Designing a minibinder against a DUF4398 domain-containing protein

Target, a DUF4398 domain-containing protein: MKQKRILLAILILMMASCQSKKAANLKTVFEQKDRAVFNVMVGKNGPSDRKLACLTMGDYKCALREIDAEERAFDKIIGEINALRTGDIKHGNELKTAAANYYTAVKELEISERFTIAQQLISQNKANTEAVRDAATHKQLQLSKDKMEMHKIISKKEQLYADAKKKFDSVNHLD

Starting binder: MDDDSDRHAIRRMSLMMELERDIEFVQEMLERRMESDESDDDGGNPGDGSSDDEDIKEFRQLIEEFEEYLKELIKQSIKR

The two are predicted to dock like this:
């Protein structure tokens, strides 16, 4: 009787240790995704860095190519997050959803530069009439308002992702 | 190792850099808009130009919104 209960308690402790290891491993995966996204946005010789260099030189075709590369990098990372199997980990699905939502919002801000570039090319082209160039400048104002809304969405999604991380750590005893 | 704190700071720095670039972009648009108005030498129509004044006000308001938002992000980073 006591030996069976002690053996059962040992098995439960072993199962809890394995479950905690699964949660710790998942946390490490999201830490790796966080770093991968940072490298896309800020990394030296990453697509965002190359995009900025192109824009500084006024080379908009170059900038558009680097926006395509940035989009592919985000899609790869978001796809990897969405492919994670998290249903057997406490709060794992919620963490995954919050991460994907946050990085998707960041991606949308980054690739929205395509529209800004398009209007900037119209506004700078002296072959266009003053009316066409002024309309492009007004469109750029609207696009900048849209960017402000994207920043607000990103901030909200960042907070939700941070909250999901804290909850994940708490329920899995990683804090 | 405190990787979680470092990653929070890294993400906030990245977003603040994007916001600073957006502020610079809107400031550039405002400057170009003001240069276009200065090339118009007909200043005898005080009631005409309310549309241009609205655009300039919107640019300035948007810059203020971006700057207030950047200040809030910095404030949140200090609290962490």
């Amino acid at each position: 009787m006591k030996q069976k209960r002690i053996l059962l308690a040992i098995l439960i402790l072993m199962m809890a240790s394995c479950q905690s290891k699964k949660a710790a491993n998942l946390k490490t995966v999201f830490e790796q995704k966080d770093r991968a996204v940072f490298n896309v946005m800020v990394g030296k010789n990453g697509p965002s860095d190359r995009k900025l260099a192109c824009l500084t030189m006024g080379d908009y075709k170059c900038a558009l190519r680097e926006i395509d590369a940035e989009e592919r990098a985000f899609d790869k990372i978001i796809g990897e997050i969405n492919a994670l199997r998290t249903g057997d980990i406490k709060h794992g699905n919620e963490l995954k959803t919050a991460a994907a939502n946050y990085y998707t919002a960041v991606k949308e801000l980054e690739i929205s530069e395509r529209f800004t570039i398009a209007q900037q090319l119209i506004s700078q082209n002296k072959a266009n009439t003053e009316a066409v160039r002024d309309a492009a400048t007004h469109k750029q104002l609207q696009l900048s308002k849209d960017k402000m809304e994207m920043h607000k969405i990103i901030s909200k999604k960042e907070q939700l992702y941070a909250d999901a991380k804290k909850k994940f750590d708490s329920v899995n005893h990683l804090d | 190792m405190d990787d979680d704190s470092d990653r929070h700071a890294i993400r906030r720095m990245s977003l603040m850099m994007e916001l600073e670039r957006d502020i610079e972009f809107v400031q550039e648009m405002l400057e170009r808009r003001m240069e276009s108005d200065e090339s118009d030498d007909d200043g005898g129509n005080p009631g005409d130009g309310s549309s241009d004044d609205e655009d300039i006000k919107e640019f300035r308001q948007l810059i203020e919104e971006f700057e207030e938002y950047l200040k809030e992000l910095i404030k949140q980073s200090i609290k962490r």

All structures and binding effects here are computed predictions, not measurements.

1. What does H8R do in the binder's first helix? It is predicted to strengthen binding greatly, and this design becomes the parent. His8 only grazes target Ala162, whereas the longer, positive arginine lies against target Glu158 and forms a salt bridge. That pairing may contribute, though neighboring contacts also change: binder Arg7 moves from target Glu31 to Arg35 and Phe38.

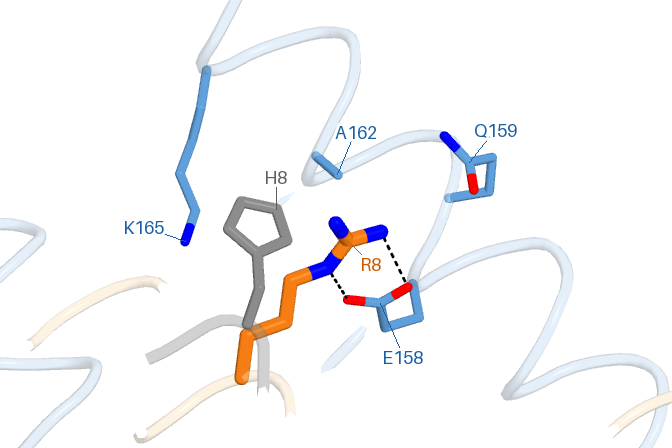
H8R, with the old side chain gray, the new one orange, and target Glu158, Gln159, Ala162 and Lys165 blue. Throughout, dashed lines are the polar contacts of just the one model drawn; the text goes by what most predictions agree on, which may be fewer bonds.

2. How does the neighboring mutation R7M fare? It is computed to be about neutral, so the parent stays. Methionine removes a like-charge pairing with target Arg35 but gives up contact with target Phe38, and these effects may cancel.

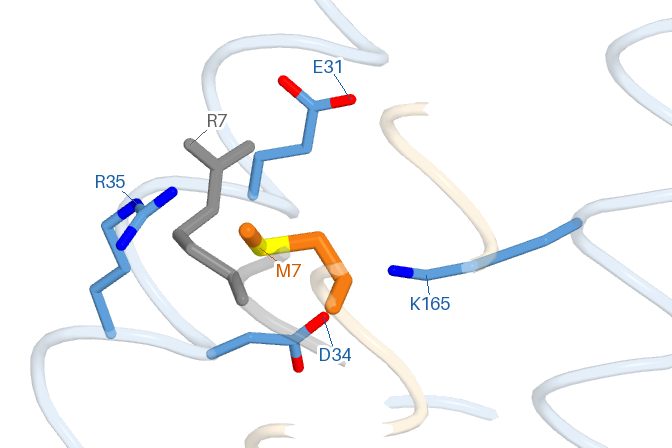
R7M near target Glu31 and Arg35, with the old binder overlaid on the new pose.

3. What follows from combining L15N, D22M and L62Y? Binding is predicted to weaken sharply. In the parent, the leucines touch target Met41, Ser144 and Lys145, while Asp22 bonds with target Lys147 and His151. The variant cannot be placed reliably, so no single cause can be identified.

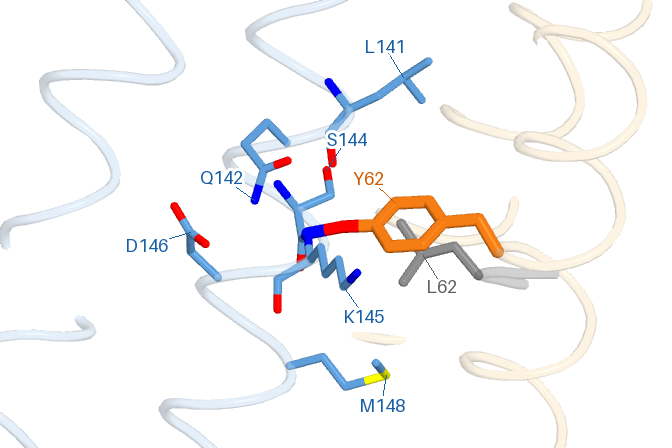
L62Y amid target Leu141, Ser144, Lys145 and Met148.

4. What about D4Y, R21F and F66D? The set is computed to be highly unfavorable. It replaces a salt bridge partner of target Lys165 and side chains resting on target Leu52 and Met148. A charge beside that methionine could be costly, but the variant's placement is too uncertain to tell.

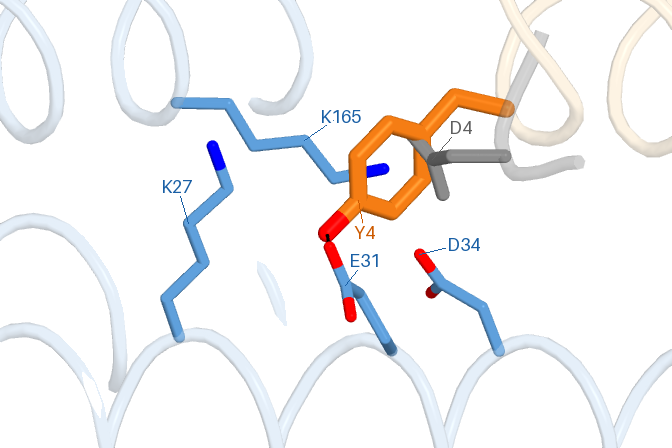
D4Y near target Glu31, Asp34 and Lys165.

5. How do R8Y, D22Y and D55L act together? They are predicted to weaken binding greatly, leaving no dependable model of the complex. The new side chains cannot retain the salt bridges to target Glu158 and Lys147 or the hydrogen bond to target His138. Which loss matters is unresolved.

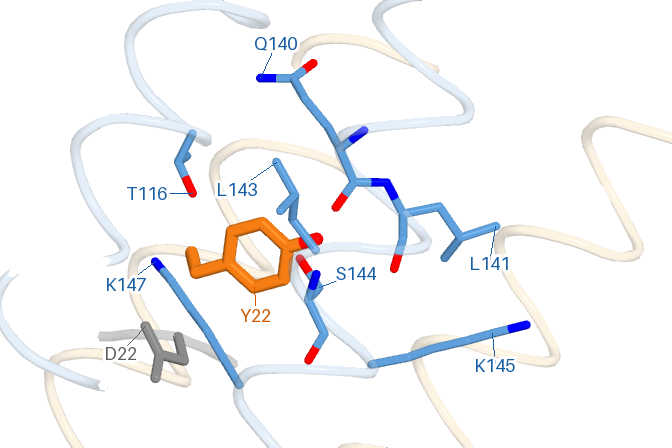
D22Y near target Ser144 and Lys147, with the variant overlaid on the parent's pose.

6. Does R12Q alone change anything? Yes, it is computed to be unfavorable. Binder Arg12 forms a salt bridge with target Glu158, which the shorter, neutral glutamine scarcely reaches. This suggests that a long, positive side chain suits the position.

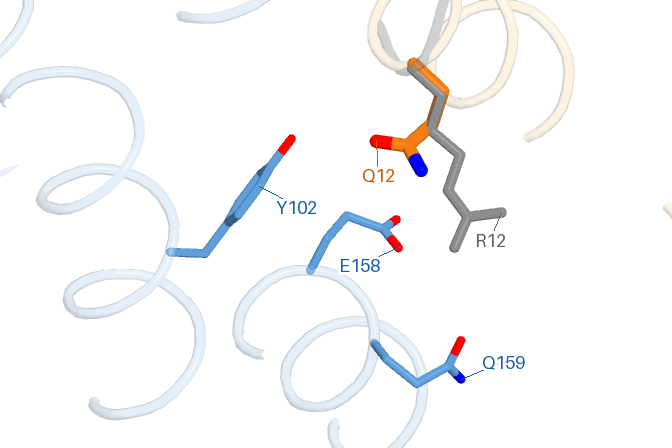
R12Q beside target Tyr102, Glu158 and Gln159.

7. What does D2L do near the binder's N-terminus? Predicted binding weakens sharply. Asp2 has no stable partner, while leucine reaches target Phe38. Distant contacts with target Thr116 and His138 disappear, so the new contact may come at the expense of the overall fit.

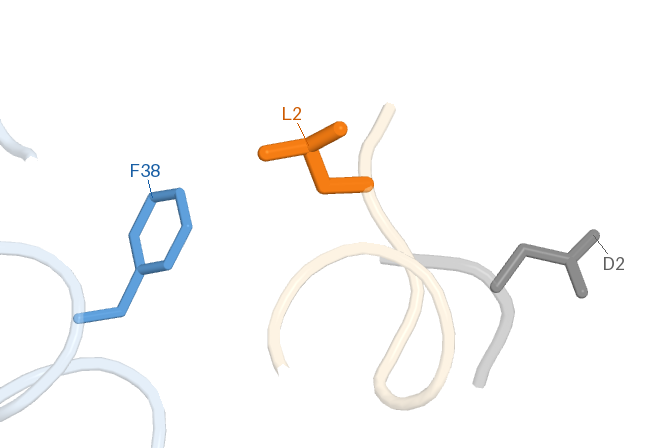
D2L and target Phe38, with the old binder overlaid on the new pose.

8. What happens with R11L, D55L and E58Q? The combination is computed to be favorable and becomes the parent, retaining H8R. Leu11 nestles against target Met41 and Tyr102, removing a positive charge near target Lys165. On the second helix, Leu55 trades a hydrogen bond to target His138 for added packing against target Leu141, and Gln58 turns a salt bridge with target Lys145 into a hydrogen bond. Better nonpolar matching may explain the gain, but no mutation can be credited alone.

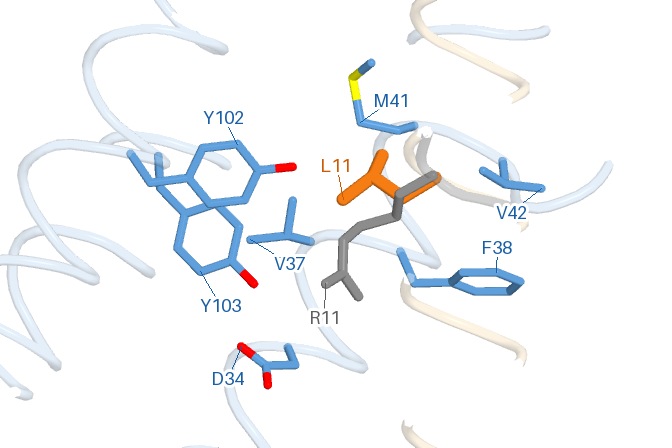
R11L among target Phe38, Met41 and Tyr102.

9. How does this parent respond to D4E, E18D and R80L? Binding is predicted to weaken. Asp18 gains bonds to target Lys147 and His151 but remains near the negative target Glu110. Glu4 loses the salt bridge to target Lys165 and sits by target Glu31 and Asp34, a possible source of repulsion. Position 80 has little contact either way.

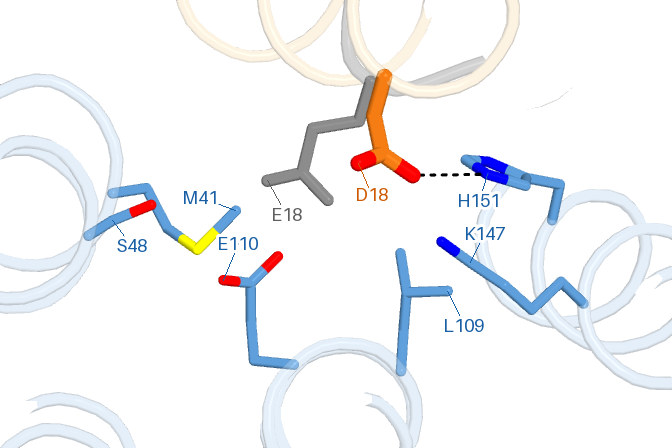
E18D near target Glu110, Lys147 and His151.

10. What is the effect of R7L, L55Y and Y69D? It is computed to be strongly unfavorable. Leu7 preserves the local packing, but Tyr55 loses target Leu141. Asp69 gains a salt bridge to target Lys152 while surrendering tyrosine's contacts with target Met148 and His151. An added charge pair may not repay the lost packing.

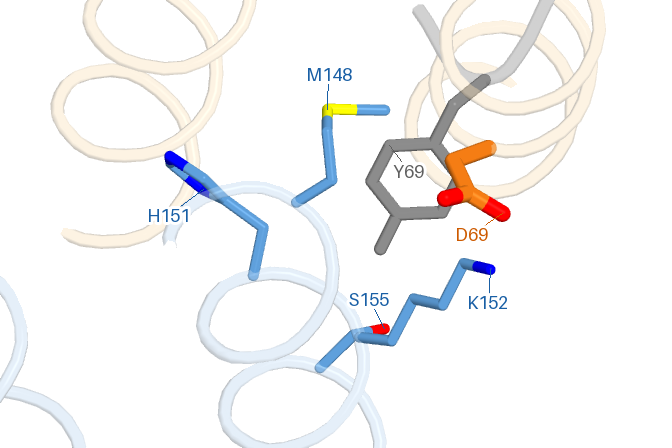
Y69D beside target Met148, His151 and Lys152.

11. How does exchanging one ring for another, F66H, turn out? It is predicted to weaken binding greatly. Histidine still touches target Met148 and adds target Ser144, so local contacts do not explain the result. Farther away, binder Leu15 loses contact with target Met41.

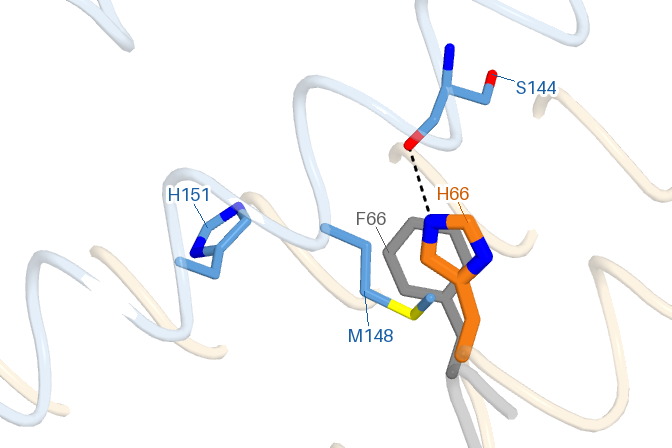
F66H with target Ser144, Met148 and His151.

12. And if F66S accompanies R33Y and L73A? Predicted binding is essentially unchanged, and the parent stays. Ser66 still meets target Met148, Tyr33 gives up a salt bridge to target Asp134, and position 73 is peripheral. In this combination, at least, position 66 needs no aromatic ring.

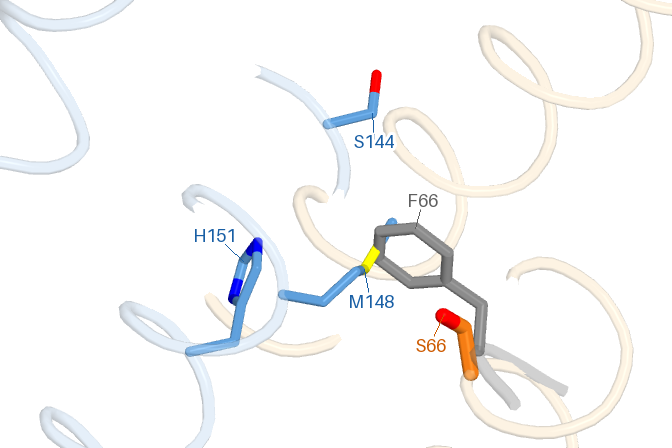
F66S with target Ser144, Met148 and His151.

13. What comes of R12E, L15F and F25W? The design is computed to be very unfavorable. Both enlarged side chains extend their packing, with Phe15 reaching target Leu109, His151 and Ile154. However, Glu12 faces target Glu158 with a like charge in place of a salt bridge. Repulsion would fit the R12Q result, though added bulk may also matter.

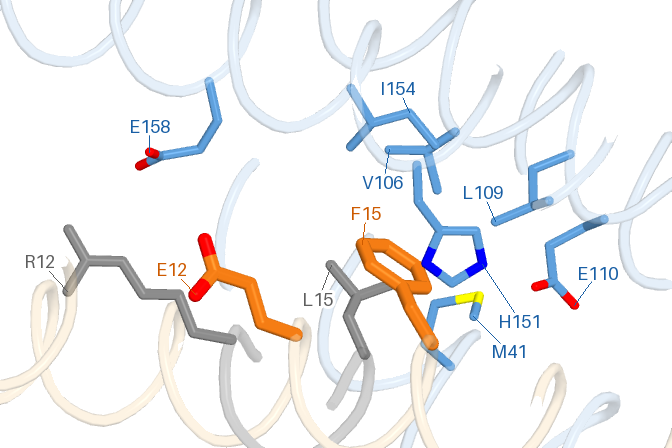
L15F and R12E near target Met41, Val106, Ile154 and Glu158.

14. Do R7Q, R32Q and G43E make a difference? They are computed to be roughly neutral and are not kept. Gln7 lies against target Arg35 and Phe38 as arginine does, while positions 32 and 43 have little or no target contact before or after.

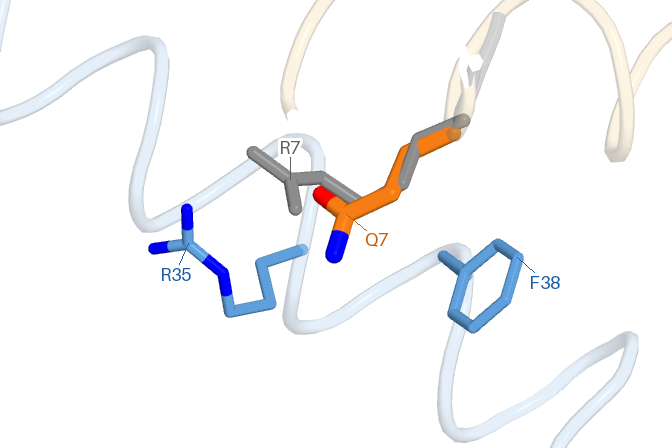
R7Q beside target Arg35 and Phe38.

15. Where do D4Q, E18I and L62T lead? Predicted binding stays level, leaving the parent in place. Ile18 removes a negative charge near target Glu110 and touches target His151. Gln4 exchanges the salt bridge to target Lys165 for a hydrogen bond to target Asp34, and Thr62 shifts from target Ser144 and Lys145 to Leu141. Gains and losses may balance.

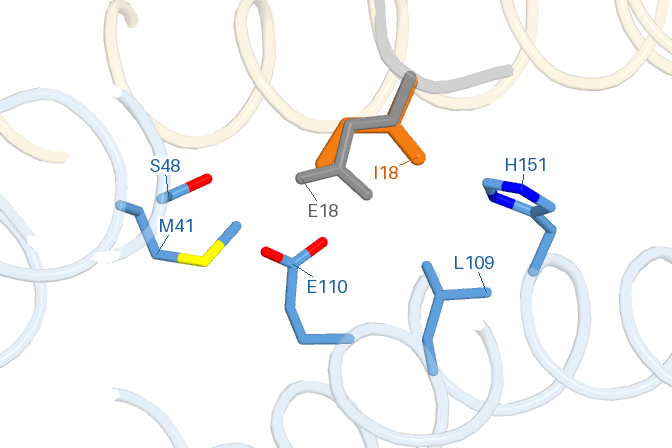
E18I near target Leu109, Glu110 and His151.

16. What if R7Q comes with Q58F and E65I? Binding is predicted to weaken markedly. Gln7 keeps target Phe38 and Ile65 settles on target Met148, but Phe58 cannot hydrogen-bond to target Lys145. Since R7Q is tolerated in design 14, the second-helix mutations are the likelier cause.

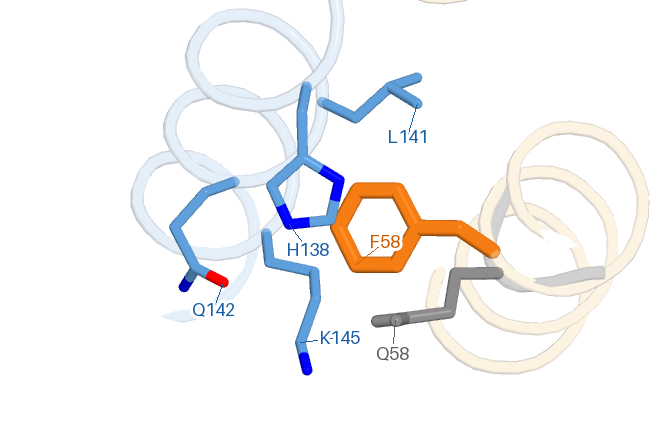
Q58F among target His138, Leu141 and Lys145.

17. What does the larger side chain of I10W do? Its computed effect is negligible, and it is not retained. Isoleucine touches target Phe38 and Val42, while tryptophan touches only Phe38, so the extra bulk finds no new partner.

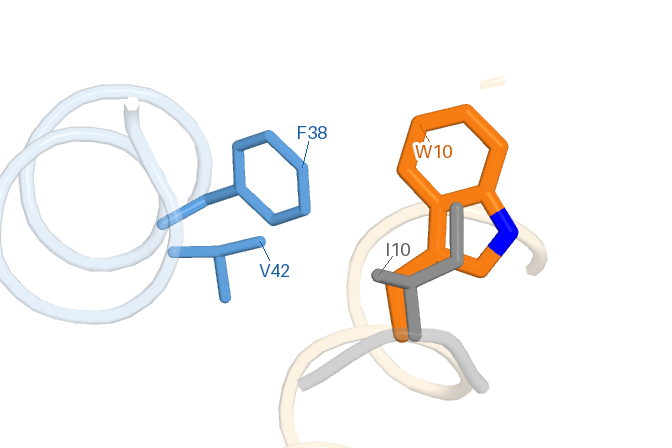
I10W beside target Phe38 and Val42.

18. How do R12H, Q58Y and L62I fare? They are computed to be strongly unfavorable, and the binder shifts on the target. His12 touches target Glu158 without a salt bridge, Tyr58 loses target Leu141 and Lys145, and Ile62 moves to target Met148. The lost polar pairings may contribute, but their effects cannot be separated from the shift.

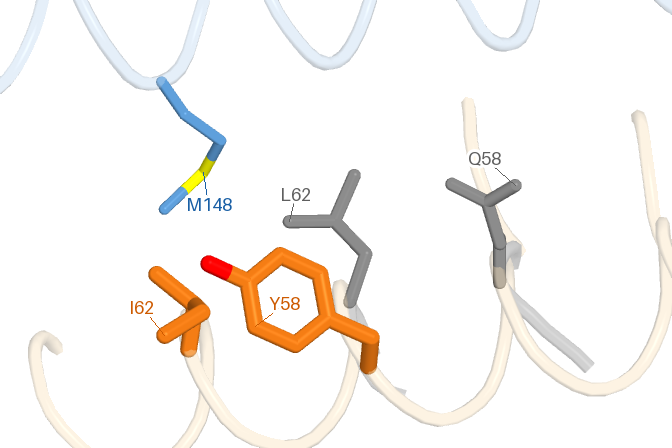
L62I and Q58Y with target Met148, the old binder overlaid on the new pose.

The best design overall is design 8, carrying H8R, R11L, D55L and E58Q. Its interface is modelled with confidence, and it is predicted to bind far more strongly than the starting binder.

Final binder: MDDDSDRRAILRMSLMMELERDIEFVQEMLERRMESDESDDDGGNPGDGSSDDELIKQFRQLIEEFEEYLKELIKQSIKR

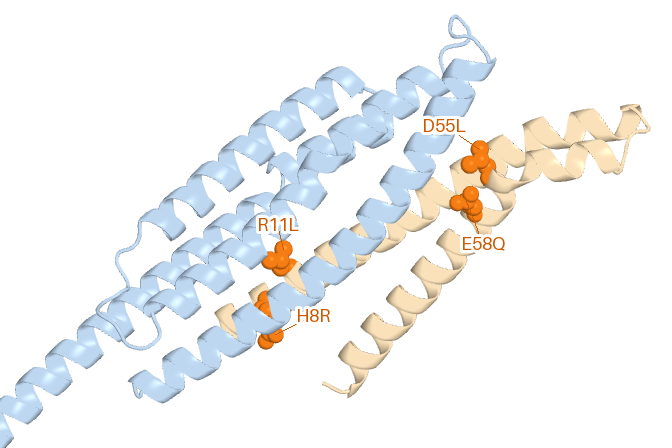
The final complex, with the target pale blue, the binder pale orange and the mutated side chains as orange spheres.

On the binder's first helix, the predictions favor arginines at 8 and 12 facing target Glu158, each supported by a single mutation. Arg8's salt bridge can nevertheless lapse without a net cost, as in designs 14 and 17. The favored model also has leucines at 11 and 15 against target Met41, Asp22 bonding with target Lys147 and His151, and Phe25 on target Thr116.

On the second helix, it has Leu55 against target Leu141, a hydrogen-bonding Gln58 beside target Lys145, and Tyr69 across target Met148 and His151. Apart from the arginines, these preferences rest on combined mutations and are less certain.

Binder positions 7 and 10 tolerate some variation. The predictions argue against removing the positive charge at 12, and against leucine at 2 or histidine at 66. More tentatively, they disfavor replacing Asp22 or placing an aromatic ring at 58. Extra nonpolar contact alone is no assurance of stronger predicted binding.